# A helical minibinder against a Penicillium carboxylic ester hydrolase

The binder covers a largely helical face of a carboxylic ester hydrolase from Penicillium, a surface where aromatic and aliphatic side chains lie among charged ones. It is a 93-residue minibinder that lays its second helix across this face, with its third and fourth helices alongside. Every structure and binding outcome here comes from computation, and none from experiment.

Target sequence: MLFGWLVLTLAQFVWANHDERCVTAVFSAYNYISFAGFPTKGMWDTRCRNPLEVTSIYAATEIYCDEIERATGLALLAVECQEFGHQDLLPRDTVAENLTDDAIRNMRKVDYQELSRAQPMDVPVVISQSYFDLMFNTIVRQTLQYLAL

Starting binder: GFFFRFRGDGEEADLAVDLLAYLARKLARRFRRAGAGSPFAQYFEELLDRLEELQARAASSNDDDAYDQMFEIYERHSGPVQRMMRYFHNQDQ

Modelled complex:
Amino acid sequence: MLFGWLVLTLAQFVWANHDERCVTAVFSAYNYISFAGFPTKGMWDTRCRNPLEVTSIYAATEIYCDEIERATGLALLAVECQEFGHQDLLPRDTVAENLTDDAIRNMRKVDYQELSRAQPMDVPVVISQSYFDLMFNTIVRQTLQYLAL
Amino acid sequence: GFFFRFRGDGEEADLAVDLLAYLARKLARRFRRAGAGSPFAQYFEELLDRLEELQARAASSNDDDAYDQMFEIYERHSGPVQRMMRYFHNQDQ
Repeated sequence: MLFGWLVLTLAQFVWANHDERCVTAVFSAYNYISFAGFPTKGMWDTRCRNPLEVTSIYAATEIYCDEIERATGLALLAVECQEFGHQDLLPRDTVAENLTDDAIRNMRKVDYQELSRAQPMDVPVVISQSYFDLMFNTIVRQTLQYLAL
Repeated sequence: GFFFRFRGDGEEADLAVDLLAYLARKLARRFRRAGAGSPFAQYFEELLDRLEELQARAASSNDDDAYDQMFEIYERHSGPVQRMMRYFHNQDQ
């Protein structure tokens, strides 16, 4: 029983490393989008604690990531917020109270061709399909190509 | 800077820093689990601190030097990072 639990835990960890790339692509795309509010400085401070950026990350993961990818990737992001940001990731319930499927569908979309950090967004935004695909291909395809060689 | 102009060959280079940061985080976490104070964990953590500082500076509208430094970091470290990832991939087979 205990030995089998340890094996299942290790297998889930291995699968989680591959499944987390969808969420990683999402929050990496937000590296180039500035948000108003607080905090406004520090990559991990804003990624983990800025309500507009965190809401945007949750919304985009609901669009682009399947249920397993989303759960696995957000769990890892919470760990990385602790390990690299020394902070807790804001919980979905705290920042996205009214983040319904309809609200997400109607959110403003941002493409990589229109990015500017000089004018911070004052609302949550969803990255476009083409922007997500560009980052996802960078993270997933190039990693696989290097490992296959 | 090039983060606001995703086009042509520069477009692939612009995002290569995000791949490097992702791989560096995976390696940092792996070496940290091997033991606190690992020189390899410190190497990747210092690389990440530098990239994050430069990405934050590039987020301001007028810091072209930050973009140039990120390209230099990518050119200097991408090979060693990729070889380390391949080494662990082969061990995990």

Substitutions are always in the binder. Each variant is built on, and compared with, the best design so far, called the parent.

## Y22N and H89M

Binder Y22, in helix 2, hydrogen-bonds to target E20 and rests against R21, T24 and I139, while H89 in helix 4 touches target L147. In the computational screen, Y22N with H89M is predicted to weaken binding sharply.

No reliable complex emerges, and the parent stays. Asparagine probably cannot span the surface that tyrosine covers, though H89M may share the blame.

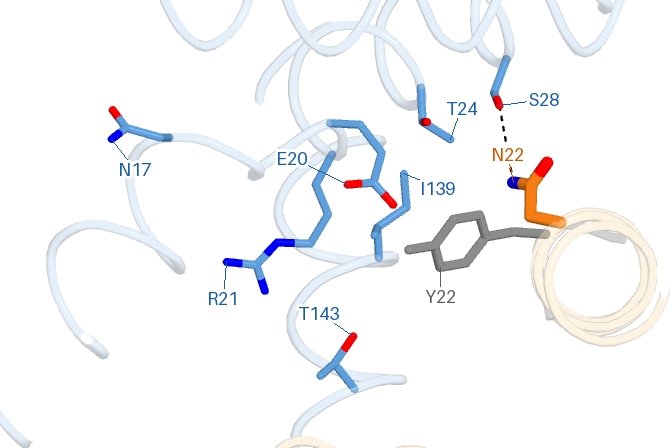
Y22N near target E20, R21, T24 and I139, with the old side chain gray, the new one orange and target residues blue. Dashes in these pictures mark polar contacts in a single prediction; some don't hold up in repeat predictions, and the text doesn't count them.

## L15M and K26Y

In helix 2, L15 lies against target L134 and M135, and K26 forms a salt bridge with target E20. With L15M and K26Y, the predicted direction of binding is steeply downward.

The model cannot place this variant with confidence, so it is dropped. Tyrosine gives up the charge pairing, and the longer methionine may fit poorly; either could be responsible.

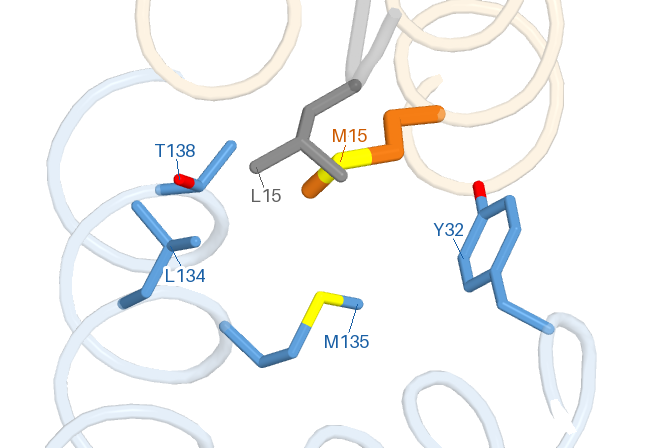
L15M beside target Y32, L134, M135 and T138.

## R29H and R32K

Both of these helix 2 arginines form salt bridges with target E83, and R29 also leans on target F84. Computed affinity following R29H and R32K turns out much lower.

The pose becomes uncertain and the parent is retained. Histidine is short and mostly neutral, and lysine lacks arginine's broad hydrogen-bonding group, so together they may serve this acidic patch poorly.

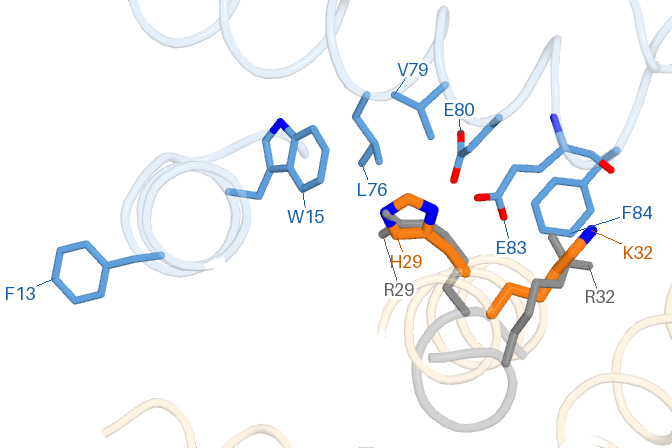
R29H and R32K near target E80, E83 and F84.

## R29E and E52F

Binder R29 contacts target E83 and F84, while E52 in helix 3 lies on target M43 and hydrogen-bonds to W44. Should R29E and E52F be made, recognition of the target is expected to deteriorate badly.

This pair yields no dependable pose and is discarded. It plausibly suffers twice, facing an acid toward target E83 and removing the hydrogen-bond acceptor for W44.

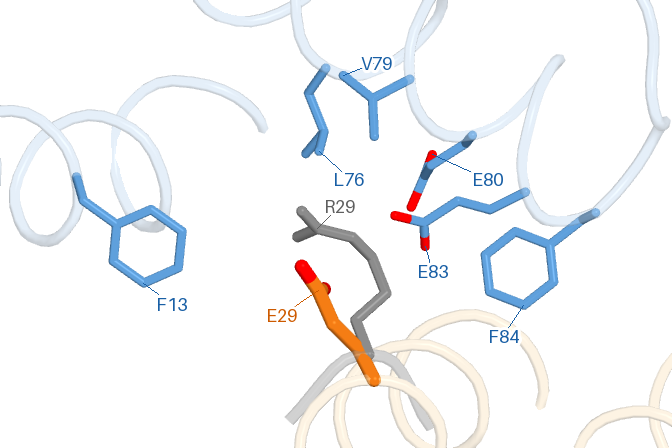
R29E overlaid on the parent's pose, near target E80, E83 and F84.

## D14E and L15A

Early in helix 2, D14 only grazes target Y32, and its neighbor L15 sits on target L134 and M135. For predicted binding, D14E with L15A is beneficial.

E14 now lies against target Y32 and Y112, hydrogen-bonds to Y112 and makes a salt bridge with R117. A15 touches target M135 and T138. The extra methylene probably brings the carboxylate within reach of new partners, although the smaller alanine may also help the helix settle. This variant becomes the parent.

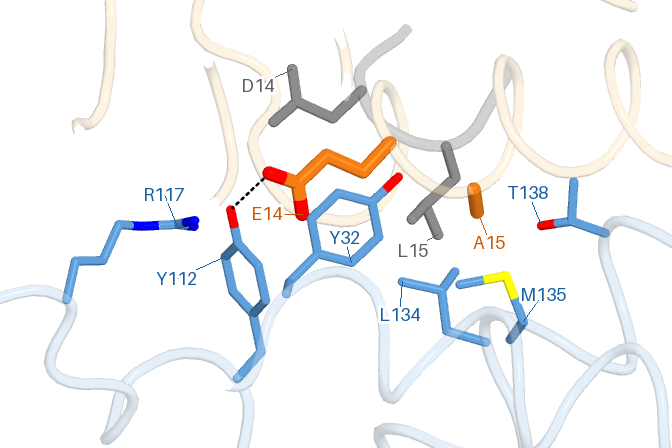
D14E and L15A among target Y32, Y112, R117, L134, M135 and T138.

## R29E and H89M

Binder R29 starts out paired with target E83, and H89 rests on target L147. On evaluation, the variant with R29E and H89M is predicted to bind far more weakly than its parent.

It has no trustworthy pose and is set aside. Charge repulsion at position 29 is an appealing explanation, but each substitution has already appeared in another unsuccessful pair, so neither can be singled out.

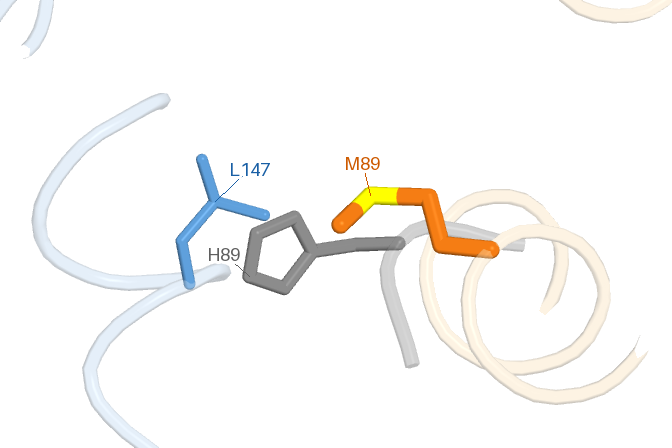
H89M overlaid on the parent's pose, beside target L147.

## K26E and Q82N

Binder K26 supplies the salt bridge to target E20, and Q82 in helix 4 lies against target Y146. The screen predicts that K26E with Q82N greatly weakens binding.

The complex is no longer confidently modelled, and the parent stands. Turning an attraction to target E20 into a repulsion seems a more likely cause than shortening an amide.

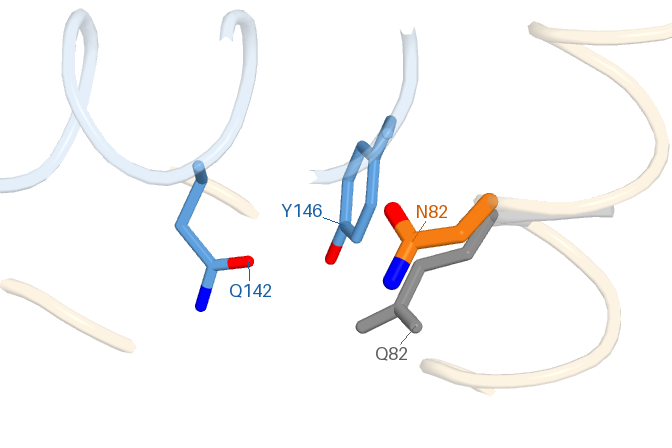
Q82N overlaid on the parent's pose, near target Q142 and Y146.

## R5E

R5, in helix 1, has no consistent contact with the target. With R5E alone, the predicted direction of binding is upward.

E5 makes no lasting contact either, although elsewhere binder Y67 gains a hydrogen bond to target R117. Direct contacts at position 5 do not explain the gain; an effect on overall charge or on the binder's fold is possible. R5E is carried forward.

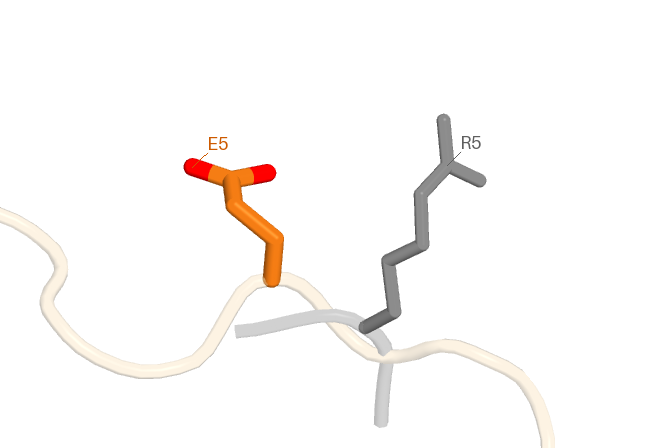
R5E with the earlier binder overlaid on the new pose, and no target residue near enough to draw.

## F2Y and Q55I

F2 in helix 1 just brushes target Q142. Q55 in helix 3 hydrogen-bonds to target Y32 and lies against both Y32 and M43. Modelled affinity following F2Y and Q55I turns out higher.

Y2 only skims target Q142 and Q145, whereas I55 nestles against target N31, Y32 and M43. A branched hydrocarbon may suit that aromatic and methionine surface better than an amide, though the two substitutions are not separated. Both are kept, despite the loss of binder Y67's bond to target R117 and binder R25's packing against target E80.

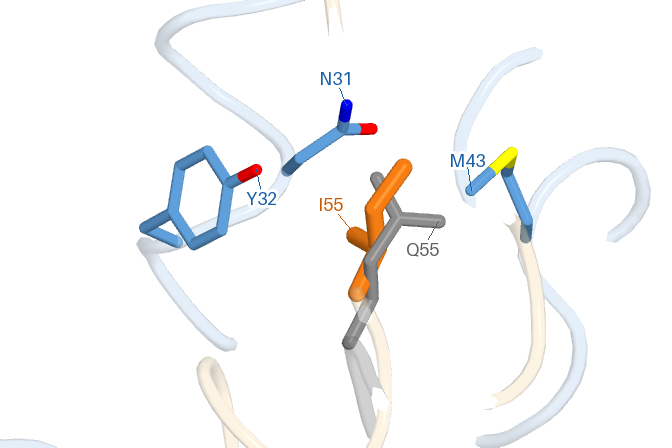
Q55I against target N31, Y32 and M43.

## E11A and A59K

E11 in helix 2 touches target Y112 and L134, and A59 in helix 3 touches target Y32. Should E11A and A59K be made, recognition is expected to continue about as before.

A11 stays against target Y112, with a backbone hydrogen bond to it, but loses L134. K59 extends over target N31, Y32 and S34. The changes may offset each other, or both may matter little. The parent remains.

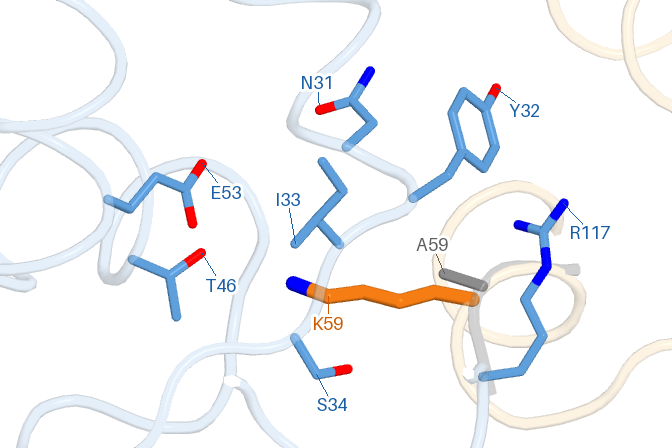
A59K near target N31, Y32, S34 and R117.

## E52R and D92L

Binder E52 rests on target M43, while D92, at the end of helix 4, has no stable partner on the target. For predicted binding, E52R with D92L is strongly detrimental.

No convincing pose is found, and the pair is rejected. Position 52 is the likelier cause, since it sits in the interface and arginine changes both its size and its charge.

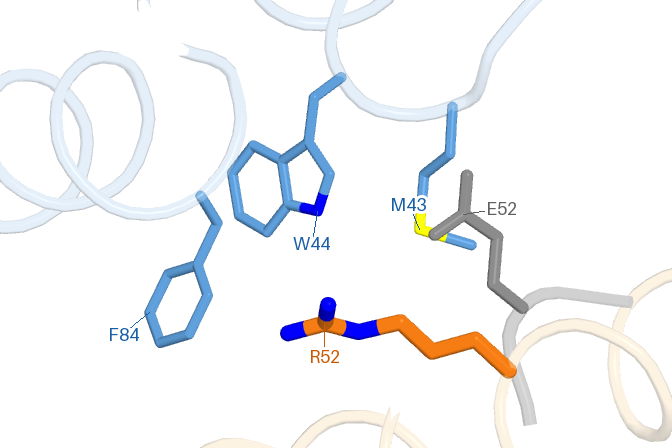
E52R overlaid on the parent's pose, near target M43, W44 and F84.

## E52L

Here only binder E52, the residue lying on target M43, changes. Evaluated alone, E52L gives a binder predicted to bind much more weakly than the parent.

The pose is again unreliable, so glutamate stays. Leucine, phenylalanine and arginine all lack its carboxylate, which suggests that covering target M43 is not enough. The hydrogen bond to target W44, seen in the starting complex though not in this parent, may be part of the reason.

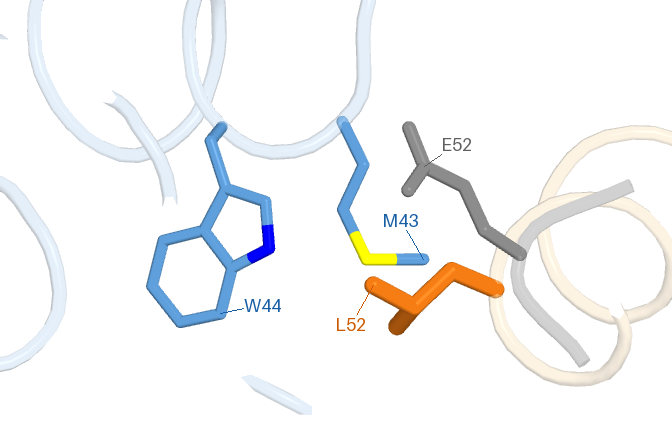
E52L overlaid on the parent's pose, beside target M43 and W44.

## L19V and Q82N

L19 in helix 2 contacts target T138, I139 and Q142, and binder Q82 lies on target Y146. In the screen, L19V with Q82N is predicted to strengthen binding.

V19 keeps the same three partners, while N82 holds on to target Y146 and adds a hydrogen bond to Q142. Binder L23 and Y74 also engage target Q142, and binder R25 regains its packing against target E80. Two shorter side chains may let the helices close around that glutamine. This becomes the parent, and its tolerance of N82 points to K26E as the earlier problem.

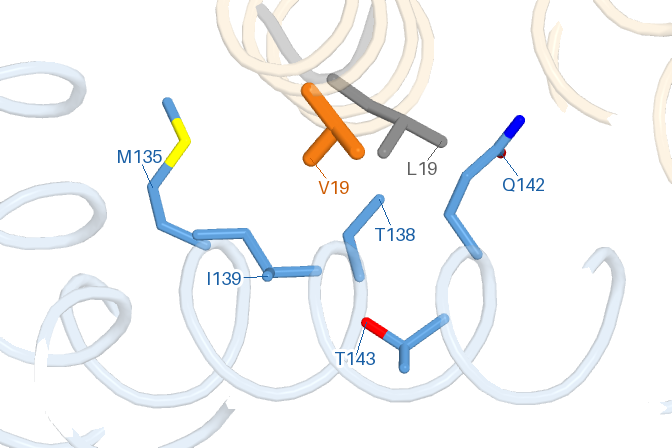
L19V among target M135, T138, I139 and Q142.

## E11A and A59K on the new parent

Binder E11 now touches target Y112 and L134, with a backbone hydrogen bond to Y112 and another hydrogen bond to Q113. A59 still meets target Y32. With E11A and A59K, predicted binding moves in no clear direction.

A11 keeps only the Y112 contacts, and K59 again reaches target N31, Y32 and S34. Binder A15 loses target L134, and binder A58 loses its backbone bond to target R117. Gains and losses may roughly cancel, and the pair is not adopted.

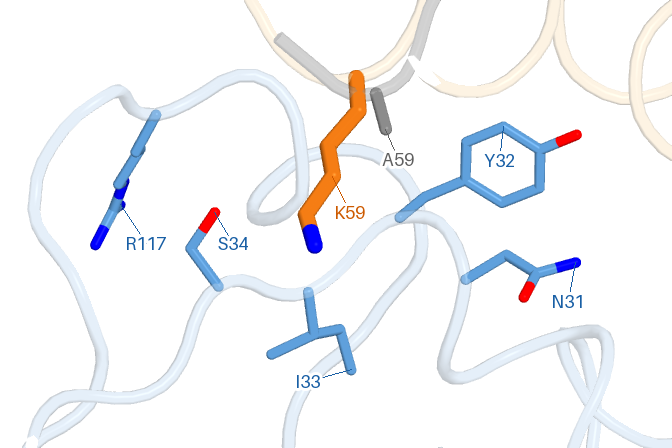
A59K beside target N31, Y32, S34 and R117.

## Y22D and N62L

Binder Y22 hydrogen-bonds to target E20 and covers R21, T24 and I139, while the loop residue N62 hardly reaches target R117. Computed affinity following Y22D and N62L turns out far lower.

The variant cannot be placed reliably and is dropped. Like asparagine, aspartate removes the ring, and it also puts negative charge near target E20. Position 22 is the natural suspect, though it never changes alone.

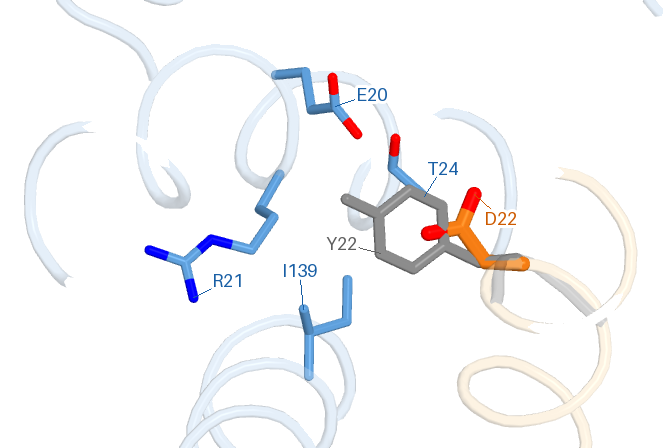
Y22D overlaid on the parent's pose, near target E20, R21, T24 and I139.

## A56E and R86K

A56 in helix 3 has no regular target contact. R86 in helix 4 lies on target Y146 and L149 and hydrogen-bonds to the backbones of L147 and L149. Should A56E and R86K be made, recognition is expected to remain essentially unaltered.

E56 touches target M43 and hydrogen-bonds to its backbone. K86 preserves most of arginine's contacts, missing only the bond to target L149, and binder A15 loses target L134. This looks like an even trade, and the parent is kept.

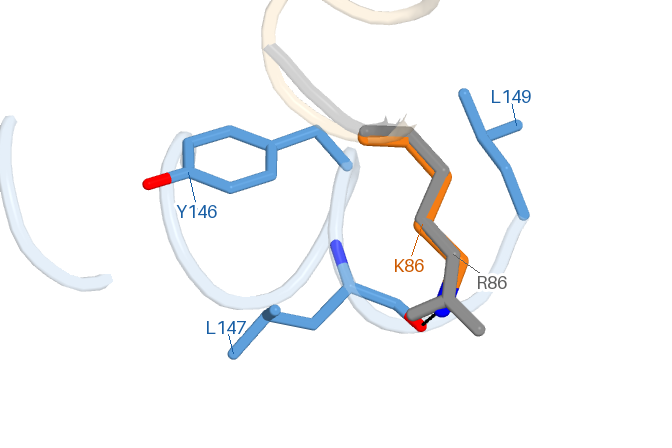
R86K against target Y146, L147 and L149.

## E11A and A56E

Binder E11 contacts target Y112, Q113 and L134, whereas A56 has no steady partner. For predicted binding, E11A with A56E is about neutral.

A11 retains only its packing against target Y112, and E56 again engages target M43. Binder A15 and D18 lose their packing against target L134 and M135, respectively. The new contact may simply compensate for these losses, and neither substitution is carried forward.

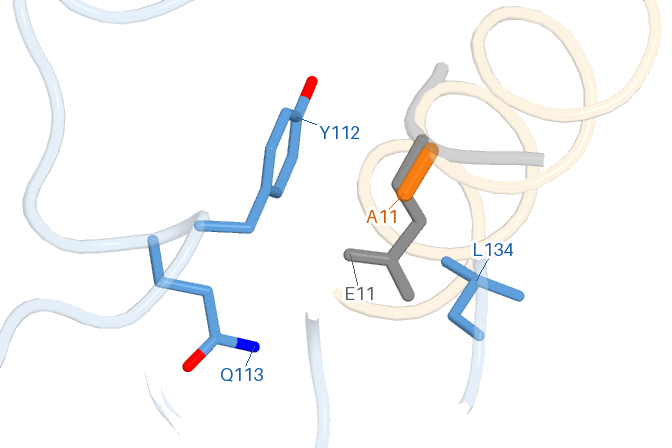
E11A near target Y112, Q113 and L134.

## The resulting design

The best design overall carries F2Y, R5E, D14E, L15A, L19V, Q55I and Q82N. It is predicted to bind far better than the starting binder, with a confidently modelled interface.

Final binder: GYFFEFRGDGEEAEAAVDVLAYLARKLARRFRRAGAGSPFAQYFEELLDRLEELIARAASSNDDDAYDQMFEIYERHSGPVNRMMRYFHNQDQ

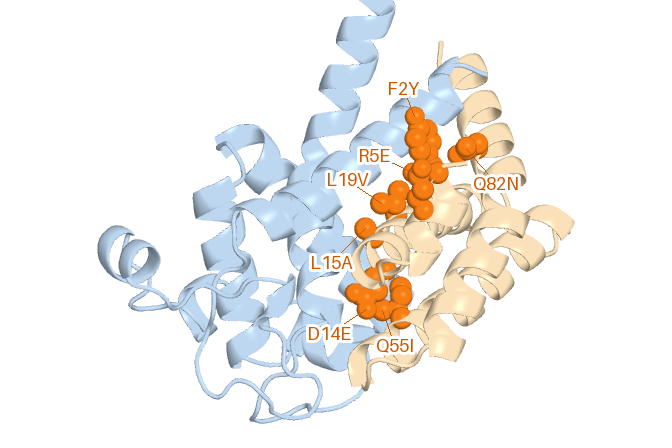
The whole complex, with the target pale blue, the binder pale orange and side chains that differ from the start as orange spheres.

## What this target wants

The predictions favor an interface carried by binder helix 2. At one end, E14 reaches target Y112 and R117, and D18 hydrogen-bonds to target N31 and Y32. Compact A15 and V19 fit the patch from target L134 to Q142, and the ring of Y22 spans target E20, R21, T24 and I139. Beyond it, binder K26 pairs with target E20, while R25, R29 and R32 meet the patch formed by target E80, E83 and F84.

On helix 3, the models favor glutamate at 52 beside target M43 and W44, with nonpolar isoleucine at 55 against target Y32. On helix 4, they favor hydrogen-bonding Y74 and N82 around target Q142, and a basic side chain at 86 by the target's C-terminus. Away from the interface, glutamate is preferred to arginine at 5, while binder positions 11, 56 and 59 appear tolerant.

The predictions argue against small polar residues at binder position 22, loss of positive charge at 26 or 29, and replacement of E52. Only the last is supported by a single substitution; the others are inferred from pairs.